# Reshaping an antibody Fv against a YpoC-like protein

The starting design was an antibody Fv of 224 residues, set against a largely helical face of a YpoC-like domain-containing protein from Robertmurraya. Nothing was measured: every structure and outcome here came from computational prediction.

Target sequence: MNEFVRTVPKELKHSFFFPEDKITISPPMQGSDFQIPFMYEAAHFLGEEGLRPWDDPQHSIASLLQEWLNVKAVLQAEFAMRNTKAALNSMRKGSGLFVEFLHWTNNQPSILNPEIAYGDLHIKPVNIEERLQFIIERPNLFHSYMQLCELFVEQEKGYKKMIAMKNMKK

Starting design: VH: EVKLLESGPGLVAPSESLSITCTISGFSYTGGIVSWIRQPPGKGLEWLGVIPLGKDTFFNSLFKSRLSITRDNSKSQVFLEMDSLQTDDTAMYYCAKPGYTEIIKYWGQGTSVTVSS VL: EIVMTQSPKFMSTSIGDRVNITCKATQNSEDDLTWYQQKPGQSPQALIFLIDKRLTGVPARFTGSGSGTDFTLTINNVKSEDLADYFCLQYYHAEGTFGSGTKLEIK

Binder residues carry H: or L: for the heavy or light chain, numbered sequentially along each; residues without a prefix belong to the target.

CDR-H2 and CDR-L3 met over Phe142. Along the neighbouring helical surface, H:Ile33 and H:Val50 lay against Met146, and H:Leu53 reached Val153. CDR-H3 hydrogen-bonded to His143 and Asn127, while H:Asp56 formed a salt bridge with Lys72. The light chain also covered Leu141 and the region around Arg82.

## The light-chain loops

Round 1 made the change L:p.Tyr91Phe, at a CDR-L3 tyrosine that rested against Phe142. With it in place, the binder was predicted to outbind the starting design, and it became the running best. The new ring kept the same partner. Since only a hydroxyl had gone, I suspect that group had been costly to bury beside a hydrophobic residue.

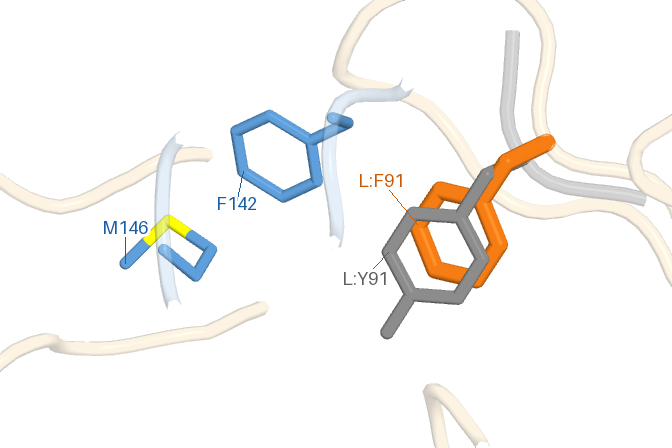
L:p.Tyr91Phe beside Phe142 and Met146, with the old side chain in gray, the new one in orange and target residues in blue. Only one of the repeated predictions is pictured each time, with dashes for its possible hydrogen bonds; the discussion ignores those that don't recur across predictions.

Round 2 tried L:p.Asp52Thr in CDR-L2, where the aspartate had no lasting contact with the target. The variant was predicted to bind about as well as the running best and was not kept. Threonine also stayed clear of the target, which probably explains the indifference, although a distant backbone hydrogen bond from H:Gly32 to Glu150 disappeared.

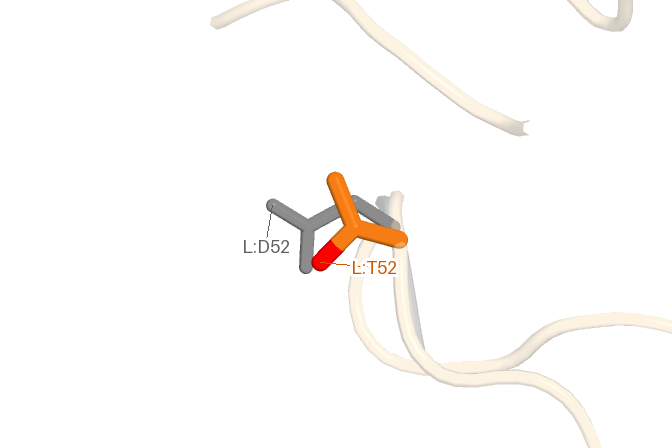
L:p.Asp52Thr, with no target residue near enough to be drawn.

Round 3 brought L:p.Asp32Leu, replacing a CDR-L1 aspartate that lay against Leu141. Relative to the running best, predicted affinity was lowered, and the aspartate stayed. Leucine touched both Leu141 and His143, but the backbone of L:Glu30 lost its hydrogen bond to Arg138. With that arginine nearby, an acid may have suited this edge better than extra hydrophobic surface.

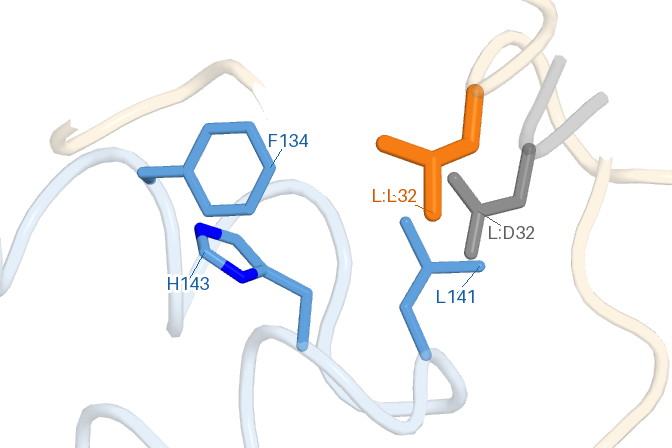
L:p.Asp32Leu with Phe134, Leu141 and His143.

Round 4 introduced L:p.Ala94Pro at a CDR-L3 alanine touching Phe79 and Phe142. I read the prediction as a gain for binding, and the change was carried forward. Proline kept only Phe142, and other light-chain packing on Phe134 and Arg82 fell away, but the backbones of H:Tyr29 and H:Thr30 gained hydrogen bonds to Asn127 and Gln147. Proline restricts the backbone, so it may have steadied the loop and helped seat the whole Fv.

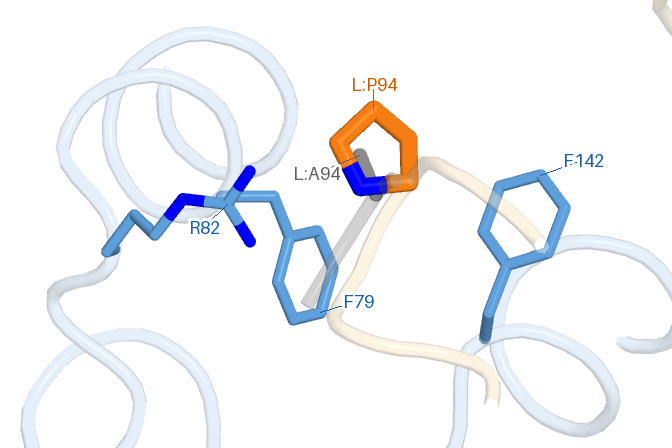
L:p.Ala94Pro with Phe79, Arg82 and Phe142.

## The heavy-chain loops along the helical face

Round 5 combined H:p.Gly32Lys + H:p.Leu53Met. Both original residues hydrogen-bonded to Glu150 through their backbones, and the leucine also leaned on Val153. With this pair in place, the binder was predicted to underperform the running best, so neither change was kept. Lysine preserved its backbone bond but brought a positive charge near Lys157. Methionine spread over Cys149, Glu150 and Val153 without the backbone bond, and CDR-H1 lost contacts with Val126 and Asn127. Either charge repulsion or the missing bond could have contributed.

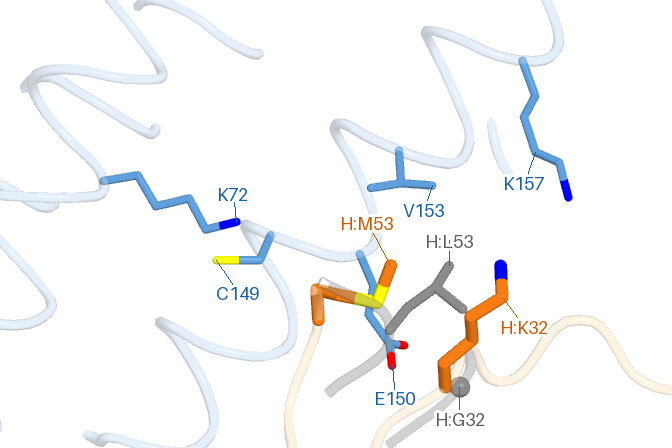
H:p.Gly32Lys + H:p.Leu53Met with Lys72, Cys149, Glu150, Val153 and Lys157, the old binder overlaid on the new pose.

In round 6, H:p.Val50Ala shortened a CDR-H2 side chain that bridged Phe142 and Met146. The variant was predicted to bind worse and was set aside. Alanine held neither partner, and nearby packing on Met146, Tyr145 and His143 went too. H:Ile103 picked up Met146, but the missing methyl groups probably left the hydrophobic centre underfilled.

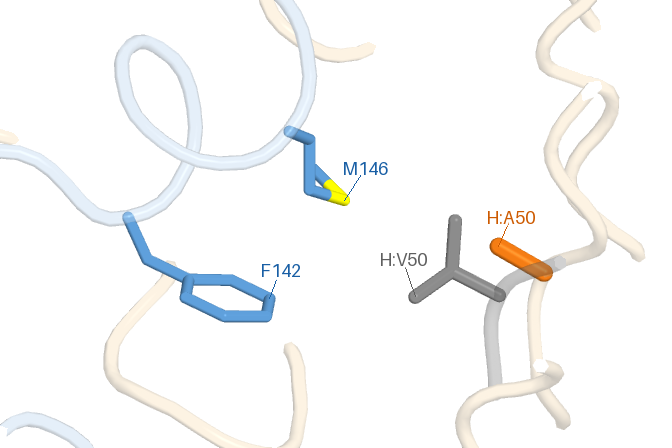
H:p.Val50Ala with Phe142 and Met146.

Round 7 paired H:p.Pro52Gly + H:p.Tyr100His. The proline sat on Met146; the CDR-H3 tyrosine lay along Asn127, Glu130 and Arg131, hydrogen-bonding to Asn127 and, through its backbone, to His143. Predicted affinity was raised, making this the running best. Glycine only grazed Met146 and Glu150, while histidine kept both hydrogen bonds and gave up the tyrosine's packing. Those contacts do not explain the gain. A freer CDR-H2 or a smaller ring among polar residues might, but neither change was tested alone.

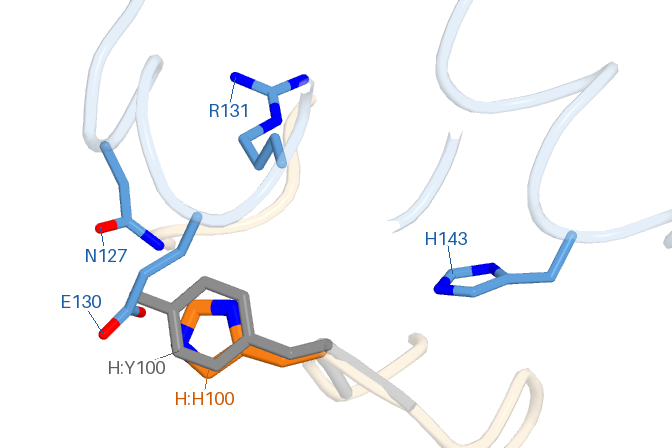
H:p.Tyr100His with Asn127, Glu130, Arg131 and His143.

Round 8 tested H:p.Gly54Lys + H:p.Thr101Leu, where the glycine skimmed Glu150 and Val153 and the threonine rested on Phe134. The model counted this a large loss for binding, and it was discarded. The pose shifted: lysine reached Leu69, while leucine met Glu130 instead of Phe134 and made a backbone hydrogen bond to His143. CDR-H1 lost contacts with Val126, Asn127 and Gln147. One or both larger side chains may not have fitted the original seating.

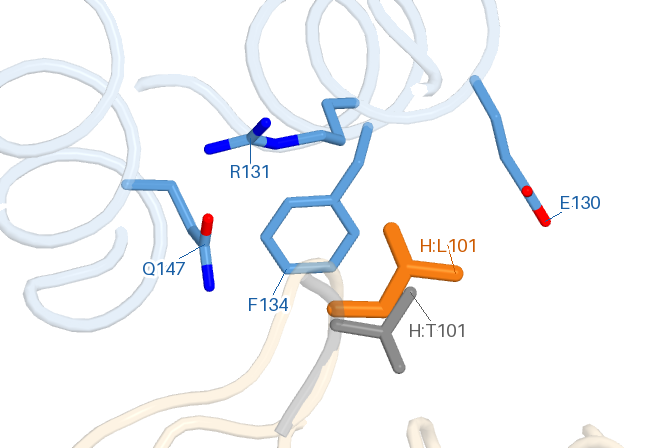
H:p.Thr101Leu with Glu130, Arg131, Phe134 and Gln147, the old binder overlaid on the new pose.

## Both chains around His143 and Glu150

Round 9 joined H:p.Gly32His + L:p.Phe91Trp, at the glycine bonded to Glu150 and the ring against Phe142. With both in place, the binder was predicted to fall far short of the running best, which stood. Each new residue kept its predecessor's contact, yet H:Val50 left Phe142, H:Phe58 left Tyr145, and H:Gly99 lost its backbone bond to His143. Added bulk seemed to have disturbed the centre, though this round could not say which change was responsible.

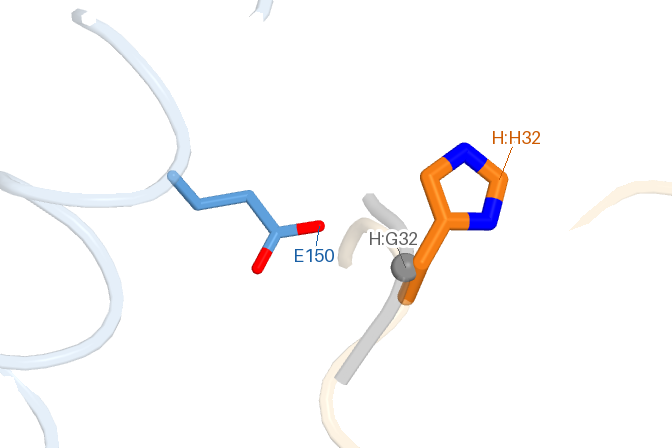
H:p.Gly32His beside Glu150.

Round 10 applied H:p.His100Tyr + L:p.Asp32Leu, replacing the histidine bonded to Asn127 and His143 and the aspartate beside Leu141. The variant was predicted to bind worse and was dropped. Tyrosine lay against Asn127 and Arg131 without either hydrogen bond, leucine stayed on Leu141, and CDR-H1 again lost contacts. The leucine had already been unfavourable alone, so this result did not establish that histidine was better than tyrosine.

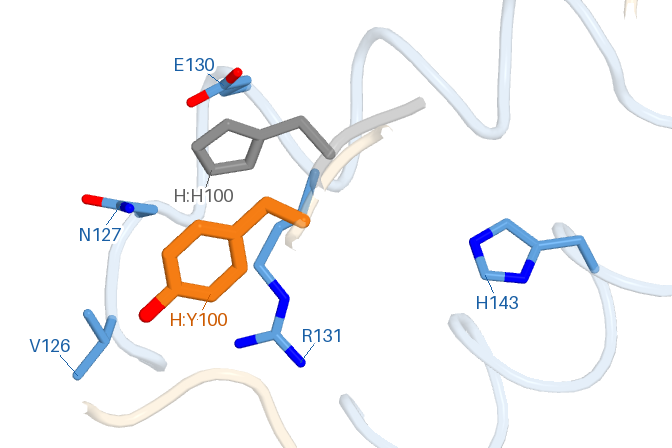
H:p.His100Tyr with Val126, Asn127, Glu130, Arg131 and His143.

Round 11 altered CDR-H1 with H:p.Phe27Trp + H:p.Ile33Lys. The phenylalanine touched Val126, and the isoleucine lay on Met146 and Glu150, with a backbone bond to the latter. Predicted affinity was sharply lowered, and both changes were rejected. Tryptophan found no stable partner. Lysine kept the isoleucine's contacts and added a hydrogen bond to His143, but H:Pro98 came off that residue. Burying a charge beside Met146 was a plausible cost, as was losing Val126.

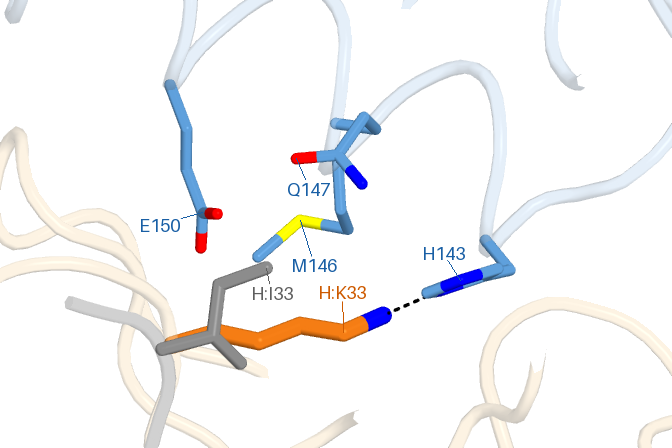
H:p.Ile33Lys with His143, Met146, Gln147 and Glu150.

Round 12 made the single change H:p.Leu53Val, at the leucine that touched Val153 and bonded to Glu150 through its backbone. As I read the model, this was a large loss for binding, so leucine remained. Like methionine earlier, valine contacted Cys149, Glu150 and Val153 but lacked the backbone bond, and CDR-H1 slipped off Val126 and Asn127. Leucine's particular shape probably let both loops sit properly, which hydrophobicity alone did not ensure.

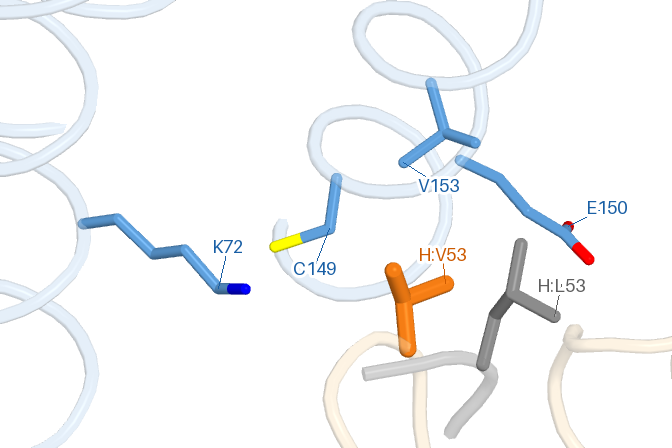
H:p.Leu53Val with Lys72, Cys149, Glu150 and Val153, the old binder overlaid on the new pose.

Round 13 changed the flanking glycines with H:p.Gly52Ser + H:p.Gly54Pro. The first grazed Met146 and Glu150, the second Glu150 and Val153. With these in place, the binder was predicted to underperform the running best by a wide margin, and the glycines were retained. Serine just brushed Met146 and proline Lys72, while H:Leu53 gained a backbone bond to Lys72 and CDR-H1 lost Val126 and Asn127. The turn may have needed backbone angles or close approach that glycine most easily allows.

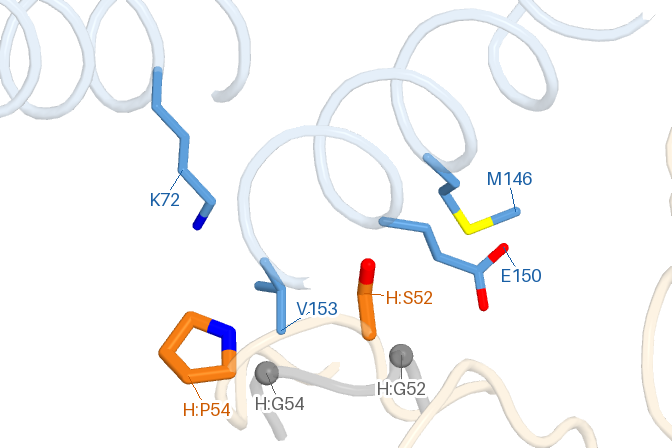
H:p.Gly52Ser + H:p.Gly54Pro with Lys72, Met146, Glu150 and Val153.

Round 14 tried H:p.Gly31Ala + H:p.Pro98Ala. The glycine lay lightly against Arg131, Glu150 and Glu154, and the proline sat on His143. The variant was predicted to bind about as well, leaving the running best unchanged. Both alanines made only glancing contacts, H:Ala31 now also with Gln147. CDR-H3 gained contacts with Gln147, Asn127 and Arg131 as CDR-H1 lost some of its own, perhaps an even trade.

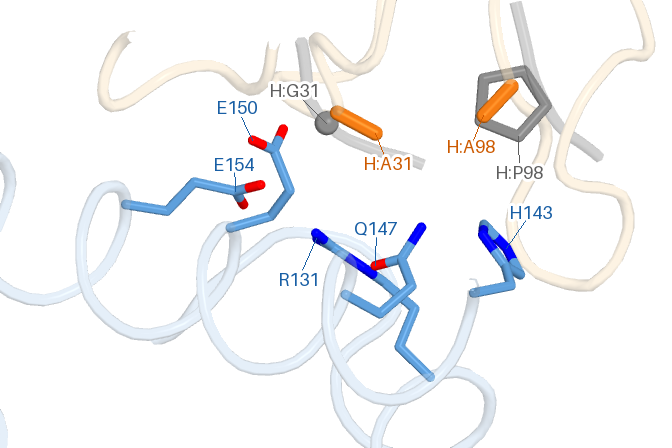
H:p.Gly31Ala + H:p.Pro98Ala with Arg131, His143, Gln147, Glu150 and Glu154.

## CDR-L3 and the Phe142 patch

Round 15 took L:p.Phe91Trp alone, at the ring resting on Phe142. Predicted affinity was neither appreciably raised nor lowered, and phenylalanine stayed. Tryptophan reached Met146 as well as Phe142, apparently offsetting contacts lost by H:Val50, H:Phe58 and H:Pro98. The large loss in round 9 therefore pointed to H:p.Gly32His, either alone or in combination with the tryptophan.

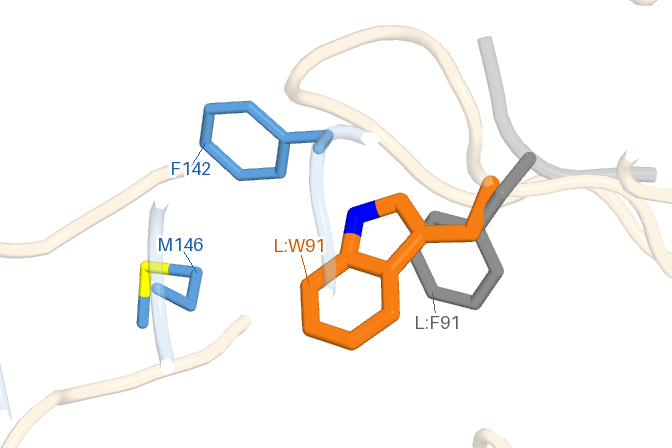
L:p.Phe91Trp with Phe142 and Met146.

Round 16 combined L:p.Leu50Gly + L:p.Pro94Phe, replacing a leucine against Arg138 and Leu141 and the proline on Phe142. I read this as a non-event for predicted binding, and it was not adopted. Glycine lost contact, while phenylalanine covered Gln76, Phe79 and Phe142. L:Asp32 formed a salt bridge with Arg138, and L:Lys53 no longer sat close to that like charge. These gains may have balanced the loss of leucine's packing and proline's rigidity.

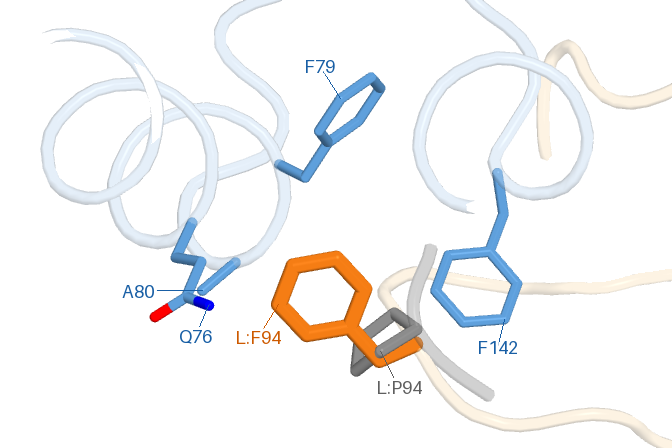
L:p.Pro94Phe with Gln76, Phe79, Ala80 and Phe142.

## What the target wants

The best design came from round 7 and carried H:p.Pro52Gly + H:p.Tyr100His + L:p.Tyr91Phe + L:p.Ala94Pro. It was predicted to bind far better than the start, with a confidently modelled interface.

Final design: VH: EVKLLESGPGLVAPSESLSITCTISGFSYTGGIVSWIRQPPGKGLEWLGVIGLGKDTFFNSLFKSRLSITRDNSKSQVFLEMDSLQTDDTAMYYCAKPGHTEIIKYWGQGTSVTVSS VL: EIVMTQSPKFMSTSIGDRVNITCKATQNSEDDLTWYQQKPGQSPQALIFLIDKRLTGVPARFTGSGSGTDFTLTINNVKSEDLADYFCLQFYHPEGTFGSGTKLEIK

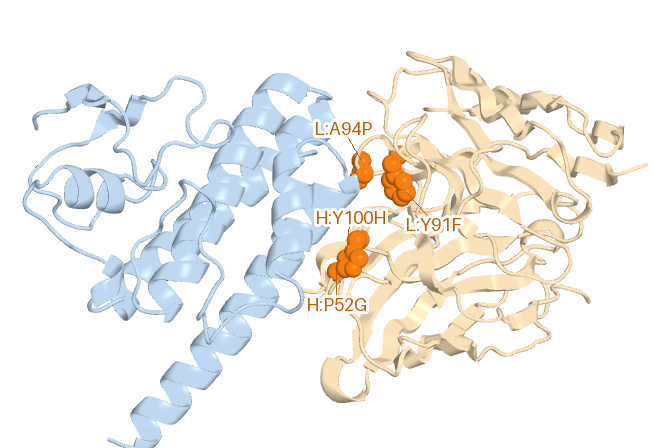
The whole final complex, with the target in pale blue, the binder in pale orange and side chains that differ from the start as orange spheres.

The predictions favoured a well-filled hydrophobic centre over Phe142 and Met146, built from H:Ile33, H:Val50, H:Phe58, L:Phe91 and L:Pro94. At L:91, phenylalanine was preferred to tyrosine, and tryptophan added nothing. Around that centre, the best model had backbone hydrogen bonds to His143, Gln147 and Glu150, H:His100 bonded to Asn127, and H:Asp56 paired with Lys72. Histidine at H:100 and glycine at H:52 earned their support only as a pair.

The predictions also favoured leucine at H:53 and aspartate at L:32, and argued against shrinking H:Val50. On the weaker evidence of paired changes, they favoured keeping glycine at H:32 and H:54 and avoiding a charge at H:33. Extra contacts at a changed residue were a poor guide, since several weaker designs gained them while CDR-H1 lost its hold on Val126 and Asn127.